# Designing a minibinder against an HNH endonuclease

The surface this binder covers has two neighboring parts. One is a helical face with exposed aliphatic side chains bordered by polar ones. The other is a short helical turn and its flanking loops, offering charged groups, a leucine and backbone atoms available for hydrogen bonding. The target is an HNH endonuclease from Gammaproteobacteria, possibly one domain of a larger protein.

Target sequence: MINEPTTQKIKRPTSKKTLNELREIATSQTSEKLELKEKLQVIQYRSEAIKIYTKKRSKGYCEGCNEPAPFNTKSGPYLEVHHLTRLADGGADTPENVIALCPTCHRRVHYSTDKNTYNLTLINKAKDIEIKLQHTLDN

Starting binder, a 79-residue helical miniprotein: YSAEEVAEVEEEMENMSDDALVAFINELDTNEEVLELIRAMGLGRVLKRVRRRLRRRMSKRSFARLQRKYKRVVRRLGQ

In silico complex, binder last:
Amino acid sequence: MINEPTTQKIKRPTSKKTLNELREIATSQTSEKLELKEKLQVIQYRSEAIKIYTKKRSKGYCEGCNEPAPFNTKSGPYLEVHHLTRLADGGADTPENVIALCPTCHRRVHYSTDKNTYNLTLINKAKDIEIKLQHTLDN
Amino acid sequence: YSAEEVAEVEEEMENMSDDALVAFINELDTNEEVLELIRAMGLGRVLKRVRRRLRRRMSKRSFARLQRKYKRVVRRLGQ
């Protein structure tokens, strides 16, 4: 398990990986034995894994407003990943701390007069999404 | 550390995403072994460039919180 993503010189995980594989990559710990260059590559790889996970989880819909992504790109439907607790504030790259948003919802959570209240609703939505996802996978 | 090794790490840091750079600064703030590697390689100037990049690209509020962590990291580097 530990050797799979951290020993491959891959800058980002492929979208072919399952949700379970992407969540494992995103939440794994950096080995203390790696050289600095390799530690940086692992940090980048994990940061990308959680973004790919979040977009795959969303199935092409904004997880805030439930509308389809506004357009497609080569990498799939266009959505932006929002951290519910900012990384600078101690938030982590975990499934429960991320949500896929269309640009309008993403701007709302950063700039609107109700941004703090809206972010609280998004925290609850992300929790519900992850609970339902685990229930489906277990069943 | 050779000049080539330092240049490779510098290039890696410059190619990282903003979110990964924030995660890296969080790592430096709590992980003395990684901080020692930065000190040994003389990468304080690269961290300064990373800080400037993030200041331009992050909200003022988010950057203020990151700036506090950055200051702790720099103090520990023995500037």

All structures and binding outcomes here come from computation, not measurement. Each trial makes substitutions in the template, the best design up to that point, and is compared with it.

## V22I/S62D

Binder V22, in helix 2, rests against target L87 and A88, while S62, in helix 5, hydrogen-bonds to target R86. What does V22I/S62D do?

The pair is expected to enhance affinity and becomes the template. I22 stays on L87, and D62 forms a salt bridge with R86 while touching A88. Pairing an acid with the arginine is a plausible source of the gain, but the larger isoleucine may also contribute.

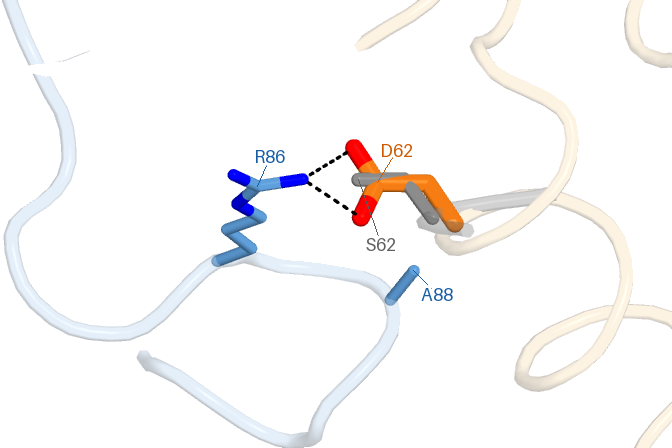
S62D beside target R86 and A88, with the old side chain in gray, the new one in orange and target residues in blue. Each close-up shows one of several predicted models, with close polar atoms joined by dashes; the text counts only contacts that most of the models share.

## N26F/D62N

In helix 2, binder N26 hydrogen-bonds to the backbone of target L87, and in helix 5, D62 pairs with target R86. How do an aromatic ring and a neutral amide fare in N26F/D62N?

They are computed to be strongly unfavorable. F26 lies against target L87, A88 and G90 but cannot make the backbone hydrogen bond, and N62 holds R86 without a salt bridge. Binder R65 and K69 also lose their contacts with A88. Either substitution could be responsible.

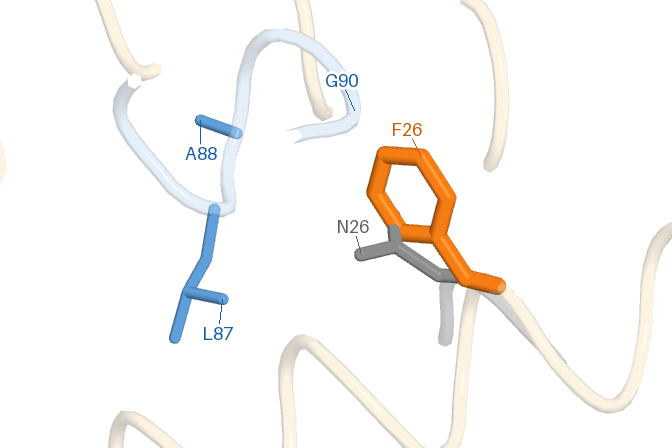
N26F with target L87, A88 and G90.

## V34T/L37I

Both positions lie in binder helix 3, where V34 grazes target L36 and K39, and L37 leans on L36. What follows from the modest changes in V34T/L37I?

A large reduction in affinity is expected. The variant cannot be placed reliably on the target, so its contacts are unknown. Threonine and isoleucine both branch close to the backbone and may disturb the helix's packing, though their effects cannot be separated.

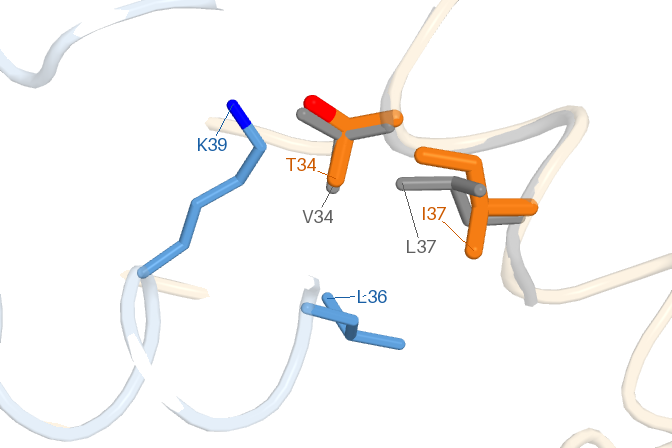
V34T/L37I laid onto the template's pose, with target L36 and K39.

## L43Y

Binder L43, in helix 4, only brushes target L36. What happens when L43Y puts a larger, aromatic side chain there?

The substitution is computed to be highly unfavorable, and no dependable binding arrangement emerges. Since the leucine contributes so little direct contact, one possibility is that tyrosine disrupts the packing of the binder's own helices.

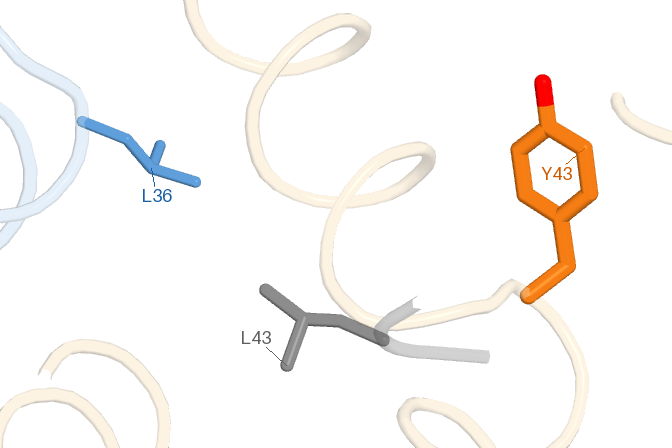
L43Y laid onto the template's pose, with target L36.

## N26L

The amide of binder N26 reaches from helix 2 to the backbone of target L87. How does N26L, similar in size but nonpolar, compare?

It is expected to reduce affinity sharply. L26 hardly meets L87, and the hydrogen bond from binder K69 to the target A88 backbone disappears too. Both hydrophobic replacements at position 26 lose these same bonds, suggesting that asparagine helps hold this part of the interface in place.

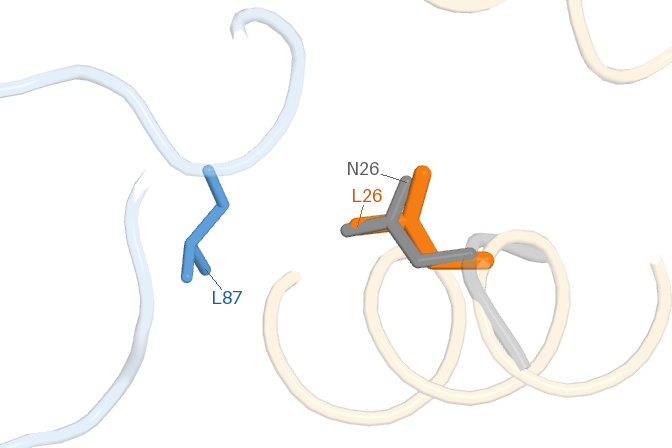
N26L next to target L87.

## E12I/D62N

Binder E12, in helix 1, lies against target L40 and Q41 and hydrogen-bonds to Q41, while D62 makes its salt bridge with target R86. Where does E12I/D62N leave the design?

The combination is computed to be unfavorable. I12 contacts target K37, L40 and Q41 without the hydrogen bond. N62 again keeps only neutral contacts with R86, and binder R61 comes near the similarly charged target K115. The lost salt bridge is a reasonable suspect, but it is not tested alone.

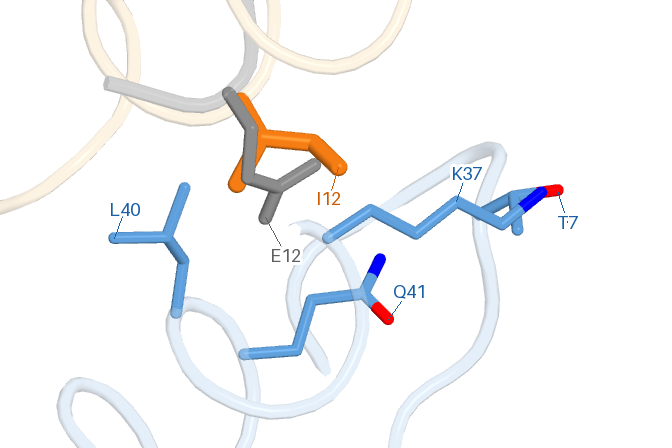
E12I among target T7, K37, L40 and Q41.

## E12Q

Binder E12 meets target L40 and Q41, hydrogen-bonding to the latter. E12Q keeps its shape and removes its charge. Does that matter?

Affinity is expected to fall greatly. Q12 leaves Q41, hydrogen-bonds to the backbone of target K37, and rests on K37 and L40. Elsewhere, binder R65 approaches target R86, bringing positive charges together. These rearrangements may explain the loss, so charge at position 12 need not be the cause.

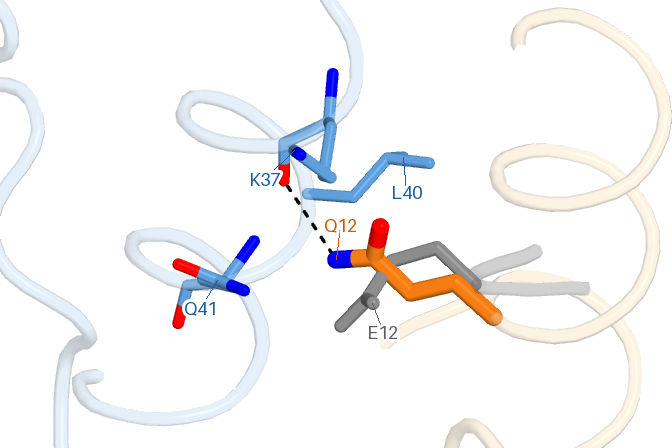
E12Q with target K37, L40 and Q41.

## A23Q

Binder A23, in helix 2, makes only glancing contact with target I43. What comes of a longer, polar side chain in A23Q?

This is expected to enhance affinity, and it is carried into the template. Q23 lies along target L87 and hydrogen-bonds to D93. Glutamine probably suits the spot because its methylene groups can cover the leucine while its amide reaches a loop that alanine cannot.

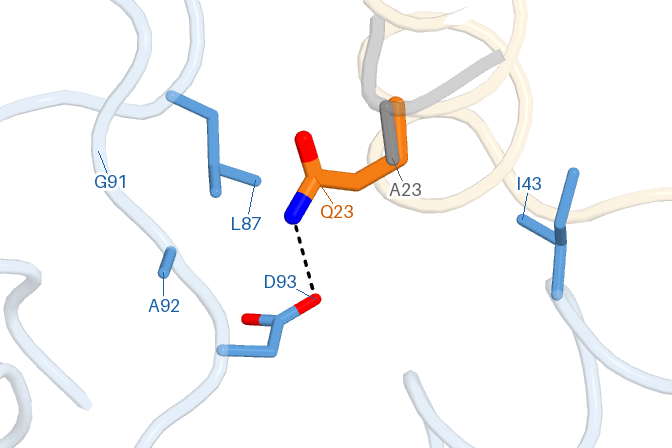
A23Q with target I43, L87, G91, A92 and D93.

## K69F

From helix 5, binder K69 donates a hydrogen bond to the backbone of target A88. What is the effect of a phenyl ring here, in K69F?

The computed effect is very unfavorable. F69 finds no lasting contact with the target, and the binder sits in a different pose. The lysine's bond may help set the binder's orientation, a job the ring cannot take over.

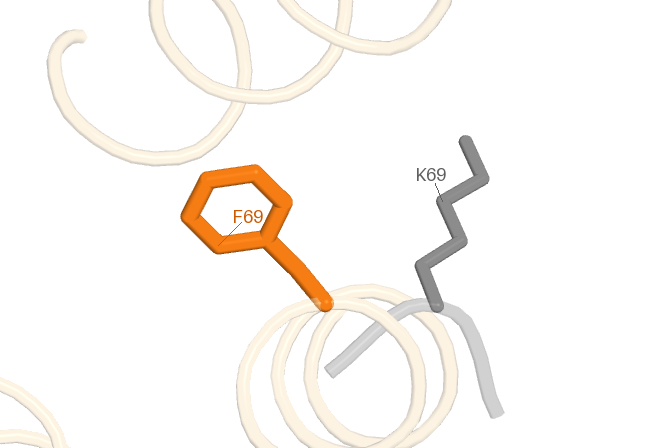
K69F with the old binder laid onto the new pose and no target residue close enough to be drawn.

## E8G/D19L

Binder E8, in helix 1, forms a salt bridge with target K37. D19, in helix 2, forms another with target K51 and also touches L87. How does the design respond to E8G/D19L?

The pair is expected to reduce affinity by a wide margin. G8 scarcely reaches K37, and L19 keeps only the L87 contact. Both lysines lose these acidic partners, and glycine may also loosen helix 1, so the cost cannot be assigned to one substitution.

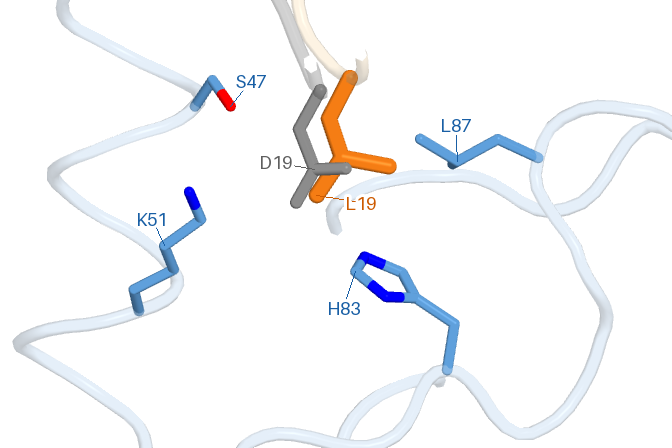
D19L with target S47, K51, H83 and L87.

## A20S

The methyl group of binder A20, in helix 2, sits against target I43 and Q44. What does the added hydroxyl of A20S bring?

The change is computed to be unfavorable. S20 hydrogen-bonds to target Q44 and S47 but gives up the I43 contact. The new bonds probably do not repay the lost nonpolar packing and the cost of taking a hydroxyl out of water.

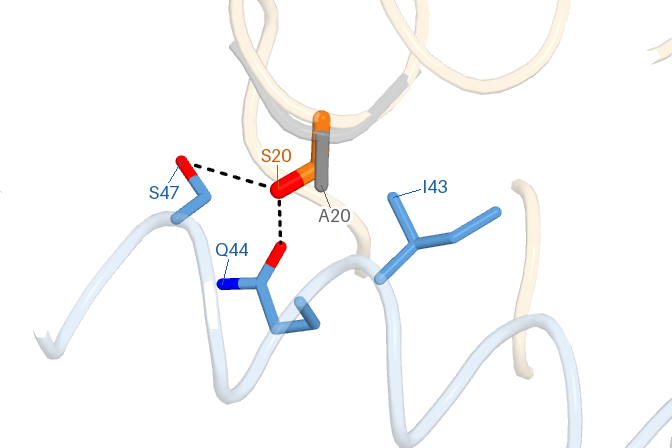
A20S with target I43, Q44 and S47.

## S17A/A20T

Binder S17, in the loop before helix 2, hydrogen-bonds to target Q44 through both backbone and side chain. Nearby, A20 touches target I43 and Q44. What does S17A/A20T make of this patch?

A steep drop in affinity is expected, and the binder's placement becomes uncertain. Alanine lacks the hydroxyl that bonds to Q44, while threonine adds bulk and polarity beside I43. Either could unsettle the fit.

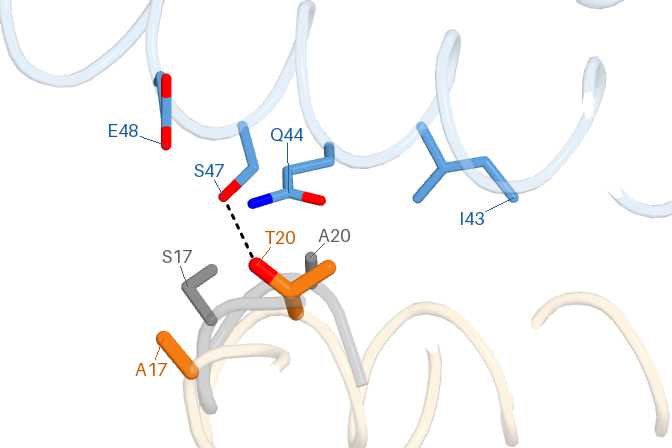
S17A/A20T with target I43, Q44, S47 and E48.

## V9T

Binder V9, in helix 1, rests on target L36 and K37. V9T swaps a methyl for a hydroxyl. Which way does the prediction move?

V9T is computed to be favorable and joins the template. T9 keeps the L36 contact, binder E12 now lies against K37, and binder R61 stops packing against target R86. Threonine may suit a partly exposed position, but the contacts do not clearly explain the gain.

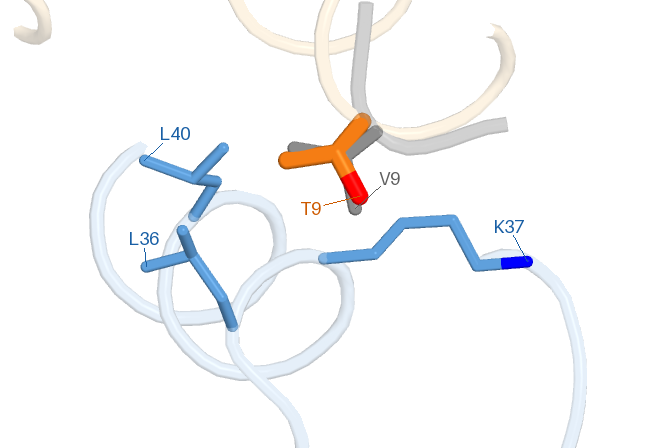
V9T with target L36, K37 and L40.

## E14D

Binder E14, in helix 1, has no persistent contact with the target. Does shortening it with E14D make a difference?

It is expected to reduce affinity. D14 makes no stable target contact either, yet the interface shifts. Binder Y1 and T9 gain contacts on the helical face, while Q23 loses target L87 and D93, and F24 loses L36. Aspartate is less suited to helices than glutamate, so the effect may travel through the binder's structure.

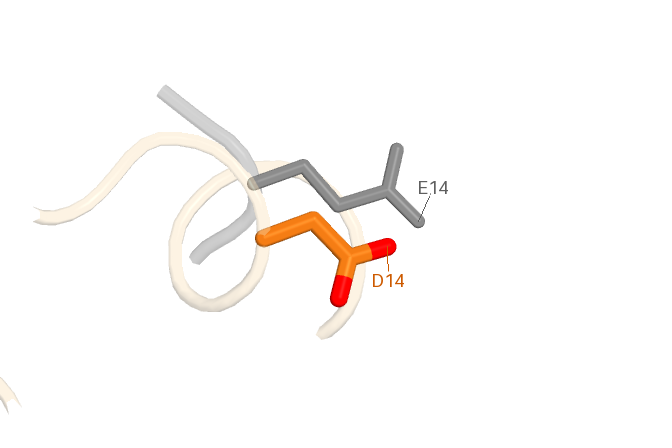
E14D, with no target residue near enough to be drawn.

## E12V/L37M

Binder E12 now touches target K37, L40 and Q41, still hydrogen-bonding to Q41. In helix 3, binder L37 meets target L36 and K39. What is the outcome of E12V/L37M?

Expected affinity is about the same, and the template stays. V12 keeps the packing without the hydrogen bond and, along with binder M16, reaches target I10. M37 touches the same residues as leucine did. Both may be adequate stand-ins, or their effects may cancel.

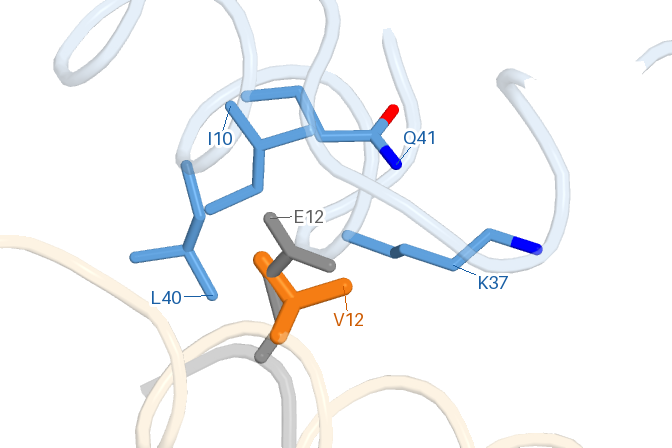
E12V with target I10, K37, L40 and Q41.

## M58F

Binder M58, in the loop before helix 5, is at the fringe of target A88. How does the rigid ring of M58F fare?

It is computed to be markedly unfavorable. F58 does settle against A88, and binder Y1 and E33 gain contacts. However, binder M13 loses target L40, F24 loses L36, and Q23 loses its bond to D93. The ring seems to gain local contact by displacing the binder elsewhere.

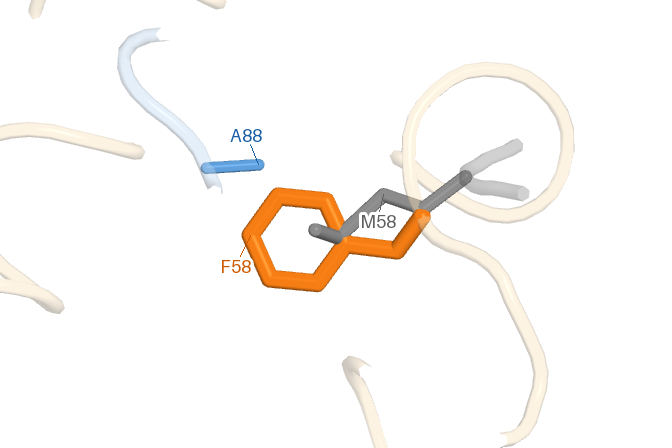
M58F beside target A88, with the old binder laid onto the new pose.

## E12V

Binder E12 lies across target K37, L40 and Q41, with its hydrogen bond to Q41. What does E12V do alone?

It is computed to be roughly neutral and is not adopted. V12 rests on L40 and Q41, and binder T9 picks up K37. In this template, neither the charge nor the hydrogen bond appears essential. Staying against Q41 may matter more, since valine does so and the glutamine of E12Q does not.

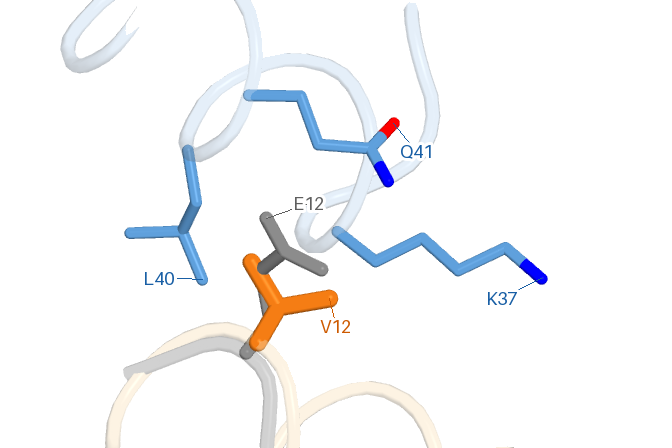
E12V with target K37, L40 and Q41.

## The resulting design

The best design overall carries V9T/V22I/A23Q/S62D. It is expected to have much higher affinity than the starting binder, and its interface is modelled with confidence.

Final sequence: YSAEEVAETEEEMENMSDDALIQFINELDTNEEVLELIRAMGLGRVLKRVRRRLRRRMSKRDFARLQRKYKRVVRRLGQ

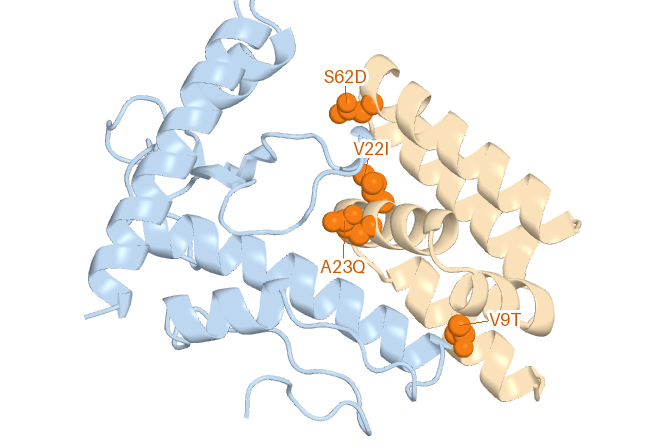
The whole final complex, with the target in pale blue, the binder in pale orange and side chains that differ from the start as orange spheres.

## What this target wants from a binder

On the helical face, the predictions favor nonpolar cover for target L36, L40 and I43, supplied by binder M13, M16, F24, L37, I38 and M41, though most of these are never varied. Position 20 does better with alanine than serine, position 9 prefers threonine to valine, and position 12 accepts glutamate or valine. Along the polar border, S17 bonds to target Q44, and acids at 8 and 19 pair with target K37 and K51, although their separate contributions remain unresolved.

Around target R86 to D93, the predictions favor well-placed polar groups. Binder N26 and K69 bond to the backbone of L87 and A88. Q23 covers L87 alongside I22 and, in the final model, bonds to D93 and the G91 backbone. D62 pairs with target R86, a benefit inferred only from combined substitutions, while R61 and R65 pair with D89.

The predictions disfavor hydrophobic replacements at 26 and 69, aromatic bulk at 43 and 58, glutamine at 12 and aspartate at 14. They favor a binder that stays seated on both parts of the surface at once, with added contacts that leave the existing ones in place.